Interviewer: What surface does this minibinder cover?

Designer: A mostly helical patch on a bacterial PilT protein domain protein, where small nonpolar residues and a histidine lie among positively charged side chains. All structures and binding changes here are computed predictions, not observations.

Interviewer: The target sequence is: MLVLDAGAFLAVERGDRSVVALVKRERLAGRPPVTHGGVVAQVWRGGRGRQAGVAHLLAGVTVTPLTDALGRRAGMLLARSGQSDAIDAAVVCLAADGDDILTSDPDDLHMLAQVASIHVELIPV

The 65-residue binder, our first parent sequence, is: GMRETLDELEEIVLALVEDYFDNPLFDEAYALYERVESALDNGDEAAVRRIAAQGKAVFAEVVAR

The two are predicted to dock like this:
């Protein structure tokens, strides 16, 4: 399964067509990519500043609620890792062994995934 | 102006994208929208007008199907 952080959305905003192509392939395979509401908060500004690309990518992914349960898992990950980015921690918590994460911060998410004891591929954008 | 032309197309994208994400004709129209954006960045007003008219026609066909 493909999990997206904010960097994936910003890459599409910059005109990177490969991100939408990857999302389309995953959907065709029956695995709609996922993100969470915190990532949406990082990237959506009501359409200001050429946000058609962000809207395009959002239409192709499943946005998971940032629930109390997910927030608590993310908080525990922050405590164990010494990291402070709750949104990135929640992205890692969406992933399972064998999943891929599309990210602009592969080193930071690698650290979080190591602490979470999951084996993921970090795809840089 | 060129900005108003691009803004109009962007509104159409926002209105259609959730329903037509998997539609190949929408993909064609979206590519034309991206070309309008590039033409505007280059200051090419004739290209903006020509490509935007093309894009609107393809978006209309998406909805008609």
């Amino acid at each position: 399964m493909l999990v997206l952080d904010a960097g994936a959305f910003l890459a599409v905003e910059r005109g990177d067509r490969s991100v939408v192509a990857l999302v389309k392939r995953e959907r065709l395979a029956g695995r709609p990519p996922v993100t969470h509401g915190g990532v949406v908060a990082q990237v959506w500004r009501g359409g200001r500043g050429r946000q058609a690309g962000v809207a395009h990518l959002l239409a192709g992914v499943t946005v998971t609620p940032l629930t109390d349960a997910l927030g608590r898992r993310a908080g525990m990950l922050l405590a164990r890792s010494g990291q402070s980015d709750a949104i990135d921690a929640a992205v890692v918590c969406l992933a399972a062994d064998g999943d891929d994460i599309l990210t602009s911060d592969p080193d930071d998410l690698h650290m979080l995934a190591q602490v979470a004891s999951i084996h993921v591929e970090l795809i840089p954008v | 102006g060129m900005r108003e032309t691009l803004d109009e197309l962007e509104e159409i994208v926002l209105a259609l994208v959730e329903d037509y994400f998997d539609n190949p004709l929408f993909d064609e129209a979206y590519a034309l929208y991206e070309r309008v954006e590039s033409a505007l960045d280059n200051g090419d007003e004739a290209a903006v007008r020509r490509i935007a008219a093309q894009g609107k026609a393809v978006f209309a066909e998406v909805v008609a199907r």

What do the swaps V17I, D22W and E34Y do to it?

Designer: Binder Val17 rests against target His56 and Ala59, while binder Asp22 and Glu34 form salt bridges with target Arg27 and Arg17. Predicted binding is far weaker, with no reliable pose. Losing both charge pairs may contribute.

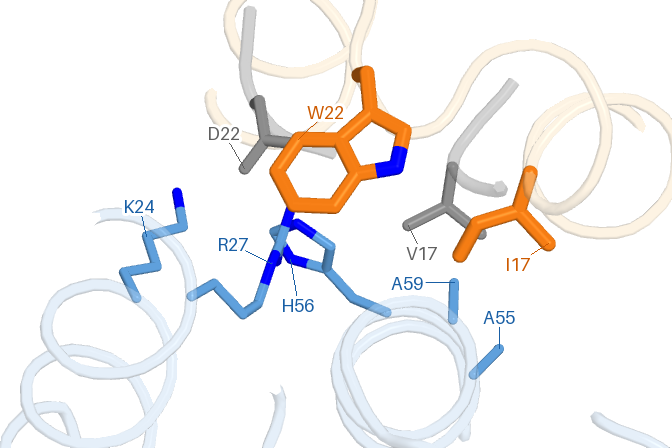
V17I and D22W near target Arg27, His56 and Ala59, with old side chains gray, new ones orange and target residues blue. Throughout, dashed lines are the polar contacts of just the one model drawn; some don't hold up in repeat predictions, and the text doesn't count them.

Interviewer: And V17Q with Y33D?

Designer: Besides Val17, this replaces Tyr33, which lies against target Ala52 from the binder's second helix. The predicted effect is strongly negative, and the placement is uncertain. Polar replacements probably suit these nonpolar contacts poorly.

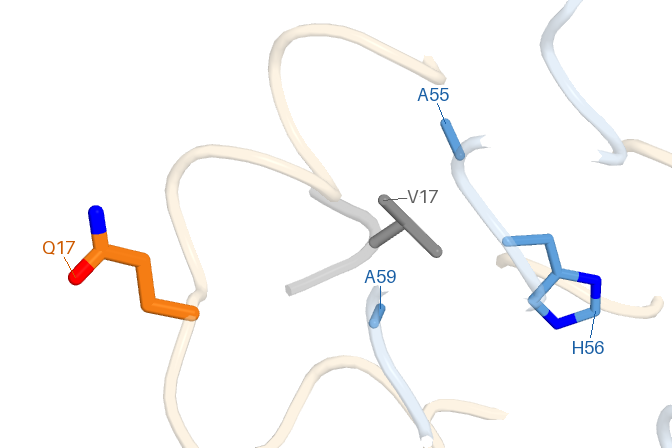
V17Q laid onto the parent's pose, beside target Ala55, His56 and Ala59.

Interviewer: What about R3D, F21L and E37W?

Designer: Binder Arg3 sits near the like-charged target Arg50, which pairs with binder Glu37. Phe21, in a binder loop, nestles among target Val20, Val23, Lys24, Arg27, His56, Ala59 and Gly60. Predicted affinity decreases sharply, leaving no trustworthy pose. Leucine may underfill that pocket, and tryptophan cannot keep the salt bridge.

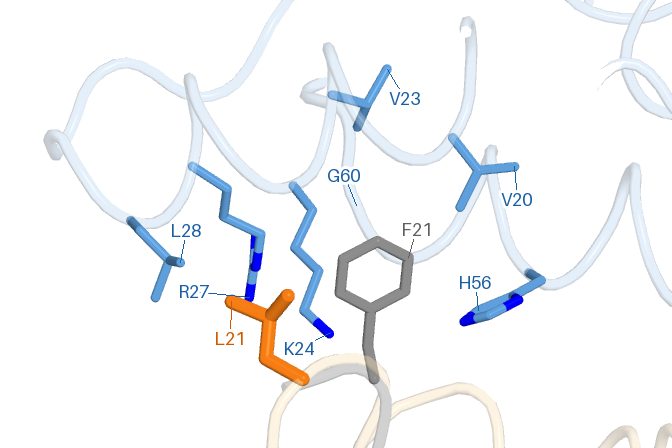
F21L among target Val20, Val23, Lys24 and His56.

Interviewer: How do V17H, F26N and Y30T fare?

Designer: All three original residues meet target His56, Phe26 only faintly. The mutant is far inferior by the score. Its contacts are unresolved, but it plausibly loses the nonpolar cover around that histidine.

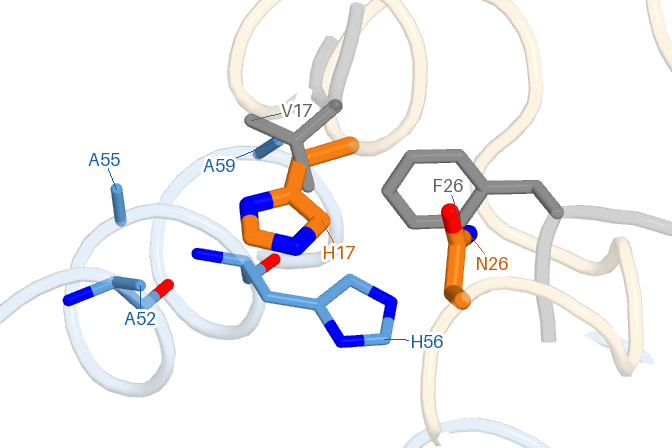
V17H and F26N near target His56 and Ala59.

Interviewer: Take F26D, A31G and E37D.

Designer: In the binder's second helix, Phe26 grazes target His56, Ala31 grazes target Arg17, and Glu37 pairs with target Arg50. These swaps are expected to hurt badly, and no dependable pose emerges. Glycine may loosen the helix, and aspartate has less reach than glutamate.

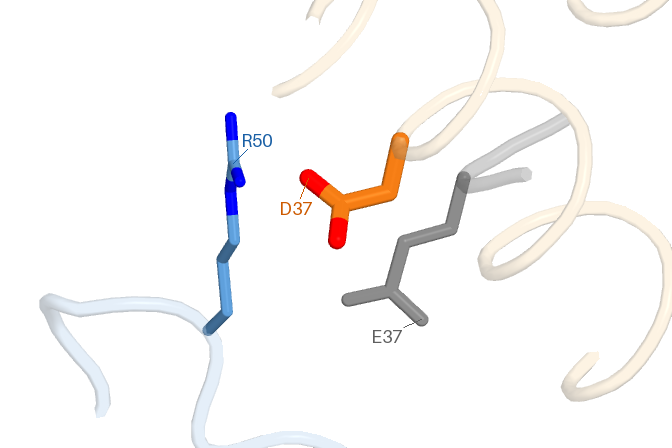
E37D beside target Arg50.

Interviewer: What happens with F21Q and A31W?

Designer: Binder Phe21 fills its pocket, while Ala31 only brushes target Arg17. Predicted binding is much weaker, without a clear placement. I suspect the lost ring, though tryptophan's bulk could also matter.

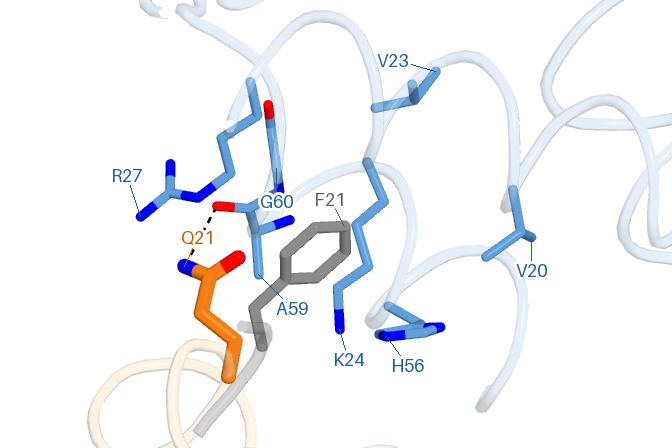
F21Q among target Val20, Val23, Lys24 and His56.

Interviewer: And R3A, F21D and Y30K together?

Designer: They replace the binder's charge near target Arg50, its pocket-filling ring, and its tyrosine against target His56. The predicted effect is heavily negative and the pose unreliable. Putting a charge in the pocket probably outweighs any relief from repulsion.

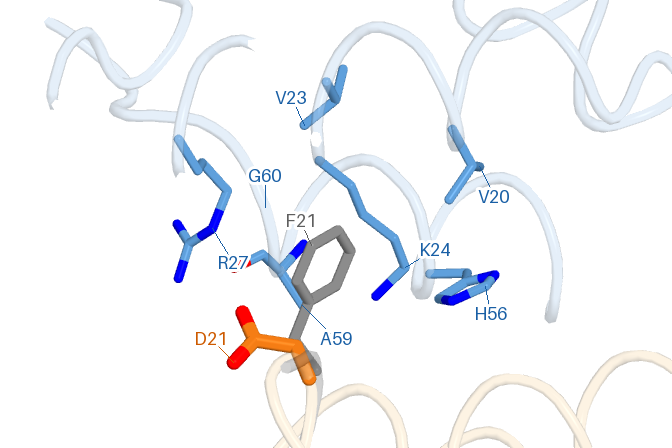
F21D laid onto the parent's pose, among target Val20, Val23, Lys24 and His56.

Interviewer: What of R3Q with D27Y?

Designer: Binder Arg3 neighbors target Arg50, and binder Asp27 forms a salt bridge with target Lys24. Predicted affinity decreases greatly, with no settled arrangement. The lost bridge is a likely cause, but neither swap is isolated.

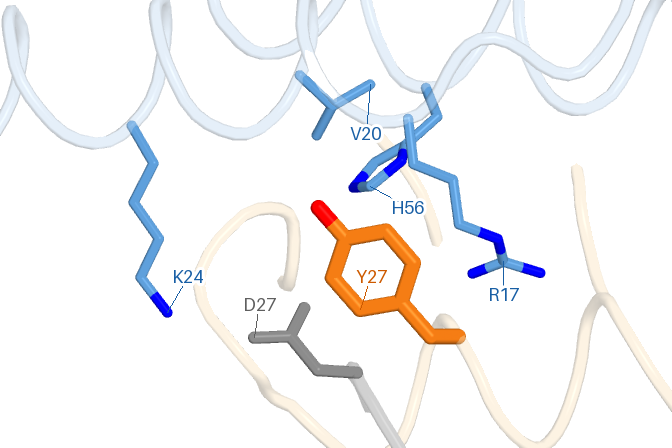
D27Y near target Arg17, Val20, Lys24 and His56.

Interviewer: What does Y30S do alone?

Designer: Binder Tyr30 leans on target His56. This single swap is expected to hurt severely, and the binder cannot be placed with confidence. Serine is presumably too small to replace the ring's contact.

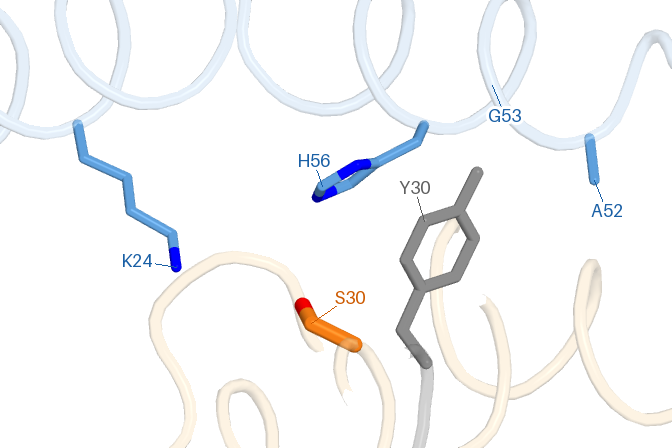
Y30S near target Lys24 and His56.

Interviewer: And V17F alone?

Designer: Val17, in the binder's first helix, meets target His56 and Ala59. Predicted binding is far weaker, with no credible pose. Phenylalanine is also nonpolar, so size or shape is the likely problem.

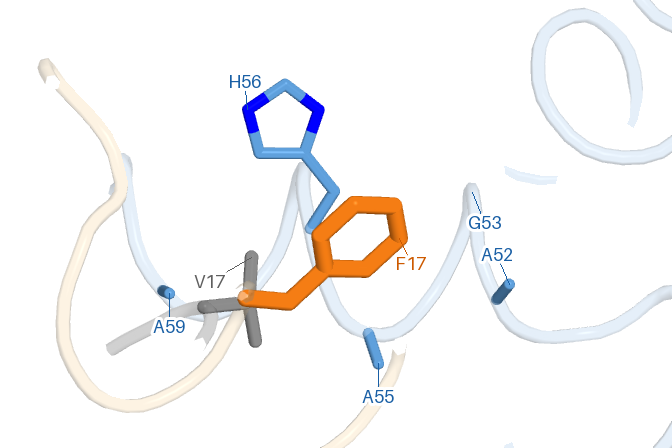
V17F near target Ala55, His56 and Ala59.

Interviewer: How about E18Q?

Designer: Binder Glu18 only skims target Ala59. The predicted effect is positive, so this becomes the parent sequence. Gln18 settles against that alanine, perhaps because a neutral amide tolerates a nonpolar neighbor better. Meanwhile, binder Glu10 loses its packing against target Ala52 and its hydrogen bonds to the target backbone at Gln51 and Ala52.

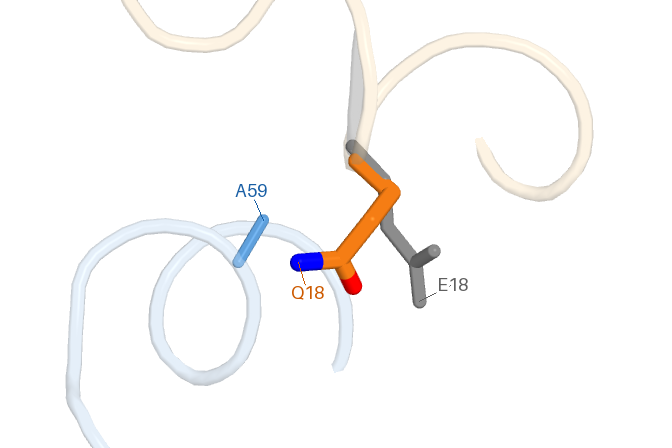
E18Q beside target Ala59.

Interviewer: What do N42D and A46E do on that parent?

Designer: Neither Asn42, in the binder's second helix, nor Ala46, in its third, steadily contacts the target. The mutant is far inferior by the score. The new residues make no lasting contact either, and binder Phe21 loses touch with target Val20. The contacts do not explain so large a drop.

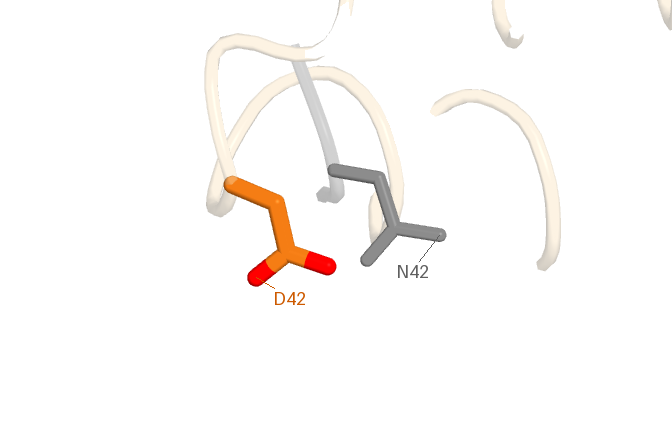
N42D, with no target residue close enough to draw.

Interviewer: And Y33F with L40Y?

Designer: Binder Tyr33 rests on target Ala52, and binder Leu40 grazes target Arg50. Predicted affinity increases, and both swaps join the parent sequence. The new residues keep those same contacts. Binder Glu10 regains its backbone hydrogen bonds, while Glu37 stops packing against target Arg50. Phenylalanine may better suit the nonpolar alanine, but either swap could be responsible.

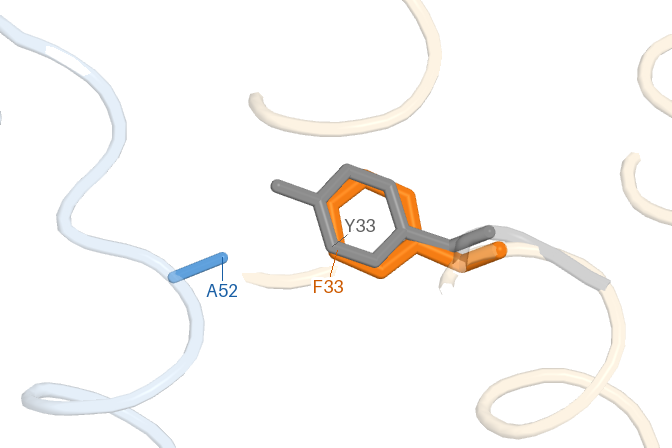
Y33F beside target Ala52.

Interviewer: What comes of E10N and V13I?

Designer: Binder Glu10 hydrogen-bonds to the target backbone at Gln51 and Ala52 and lies against that alanine, which binder Val13 hardly reaches. Predicted binding is weaker. Asn10 bonds to the backbone of target Gly47 and Ala52, and both new residues press against the alanine. Losing a negative charge near target Arg50 might outweigh the added packing.

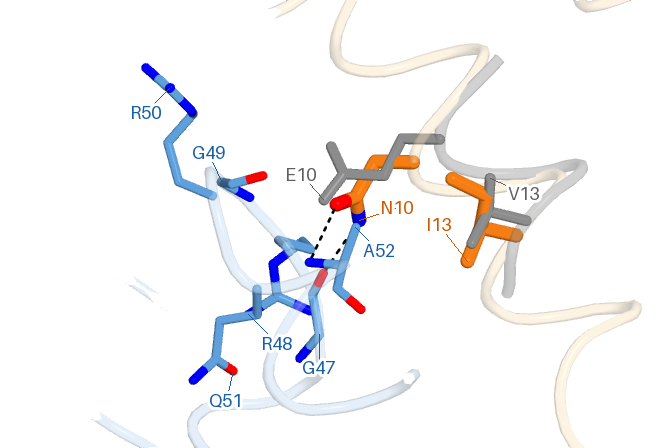
E10N and V13I near target Gly47, Arg50, Gln51 and Ala52.

Interviewer: Consider L6A, F21L and D41N.

Designer: Binder Leu6 lies against target Arg50, binder Asp41 pairs with that arginine, and Phe21 occupies its pocket. The predicted effect is strongly negative, with no reliable pose. Both contact regions probably suffer together.

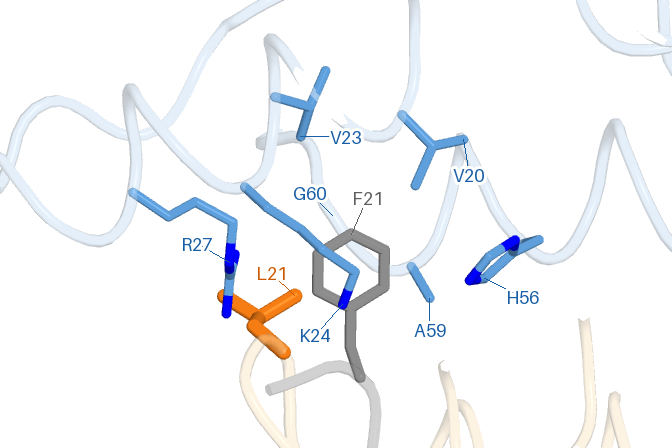
F21L laid onto the parent's pose, among target Val20, Val23, Lys24 and His56.

Interviewer: And V17T, F26N and D27W?

Designer: Binder Val17 contacts target His56 and Ala59, Phe26 brushes that histidine, and Asp27 pairs with target Lys24. Predicted affinity decreases steeply, and the new contacts are uncertain. Added polarity near the histidine and the lost salt bridge could both contribute.

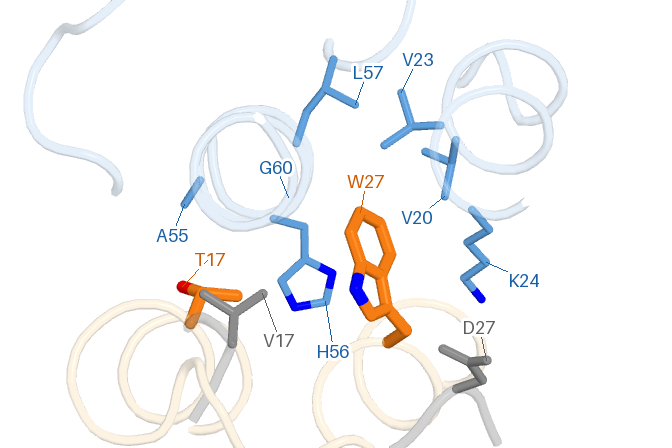
V17T and D27W near target Lys24, Ala55 and His56.

Interviewer: What about Q18E, I51Y and R65Q?

Designer: Binder Gln18 rests on target Ala59, while Ile51, in the binder's third helix, and its terminal Arg65 have no steady target contact. The mutant is superior by the score and becomes the parent sequence. The restored Glu18 only skims the alanine, and Tyr51 and Gln65 make no lasting contact. Binder Glu10 trades its backbone hydrogen bonds for a salt bridge with target Arg50. That may help, though the contacts do not show which swap is responsible.

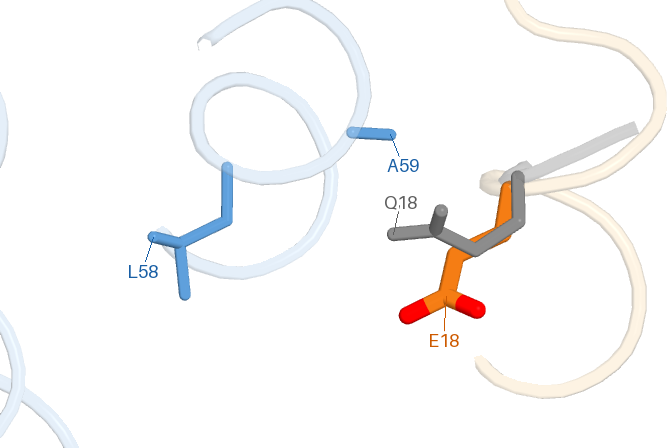
Q18E near target Leu58 and Ala59.

Interviewer: Which design ranks highest overall?

Designer: That last mutant: GMRETLDELEEIVLALVEDYFDNPLFDEAYALFERVESAYDNGDEAAVRRYAAQGKAVFAEVVAQ

It differs from the start by Y33F, L40Y, I51Y and R65Q. Its predicted binding is far stronger, and its interface is confidently modelled.

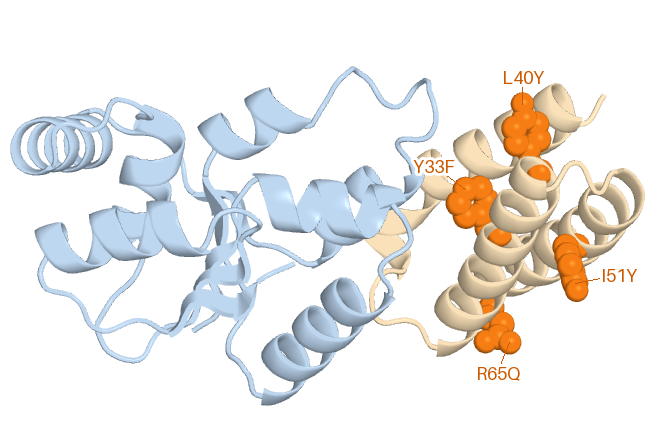
The final complex, with the target pale blue, the binder pale orange and side chains that differ from the start as orange spheres.

Interviewer: So what does this target want from a binder?

Designer: The predictions favor Phe21 in the pocket between target helices, with compact, nonpolar Val17 and aromatic Tyr30 against target His56. Binder Val13 and Phe33 cover target Ala52, while Leu6 and Leu14 meet target Arg50 and Gly47. Around these, the predictions favor acidic side chains: binder Asp22, Asp27 and Glu34 pair with target Arg27, Lys24 and Arg17, respectively, and binder Glu10, Glu37 and Asp41 surround target Arg50.

The clearest things to avoid are a bulky ring at binder position 17 and a small polar residue at 30. Replacing Phe21 or the salt-bridging acids also looks unfavorable, although that evidence comes only from combined swaps.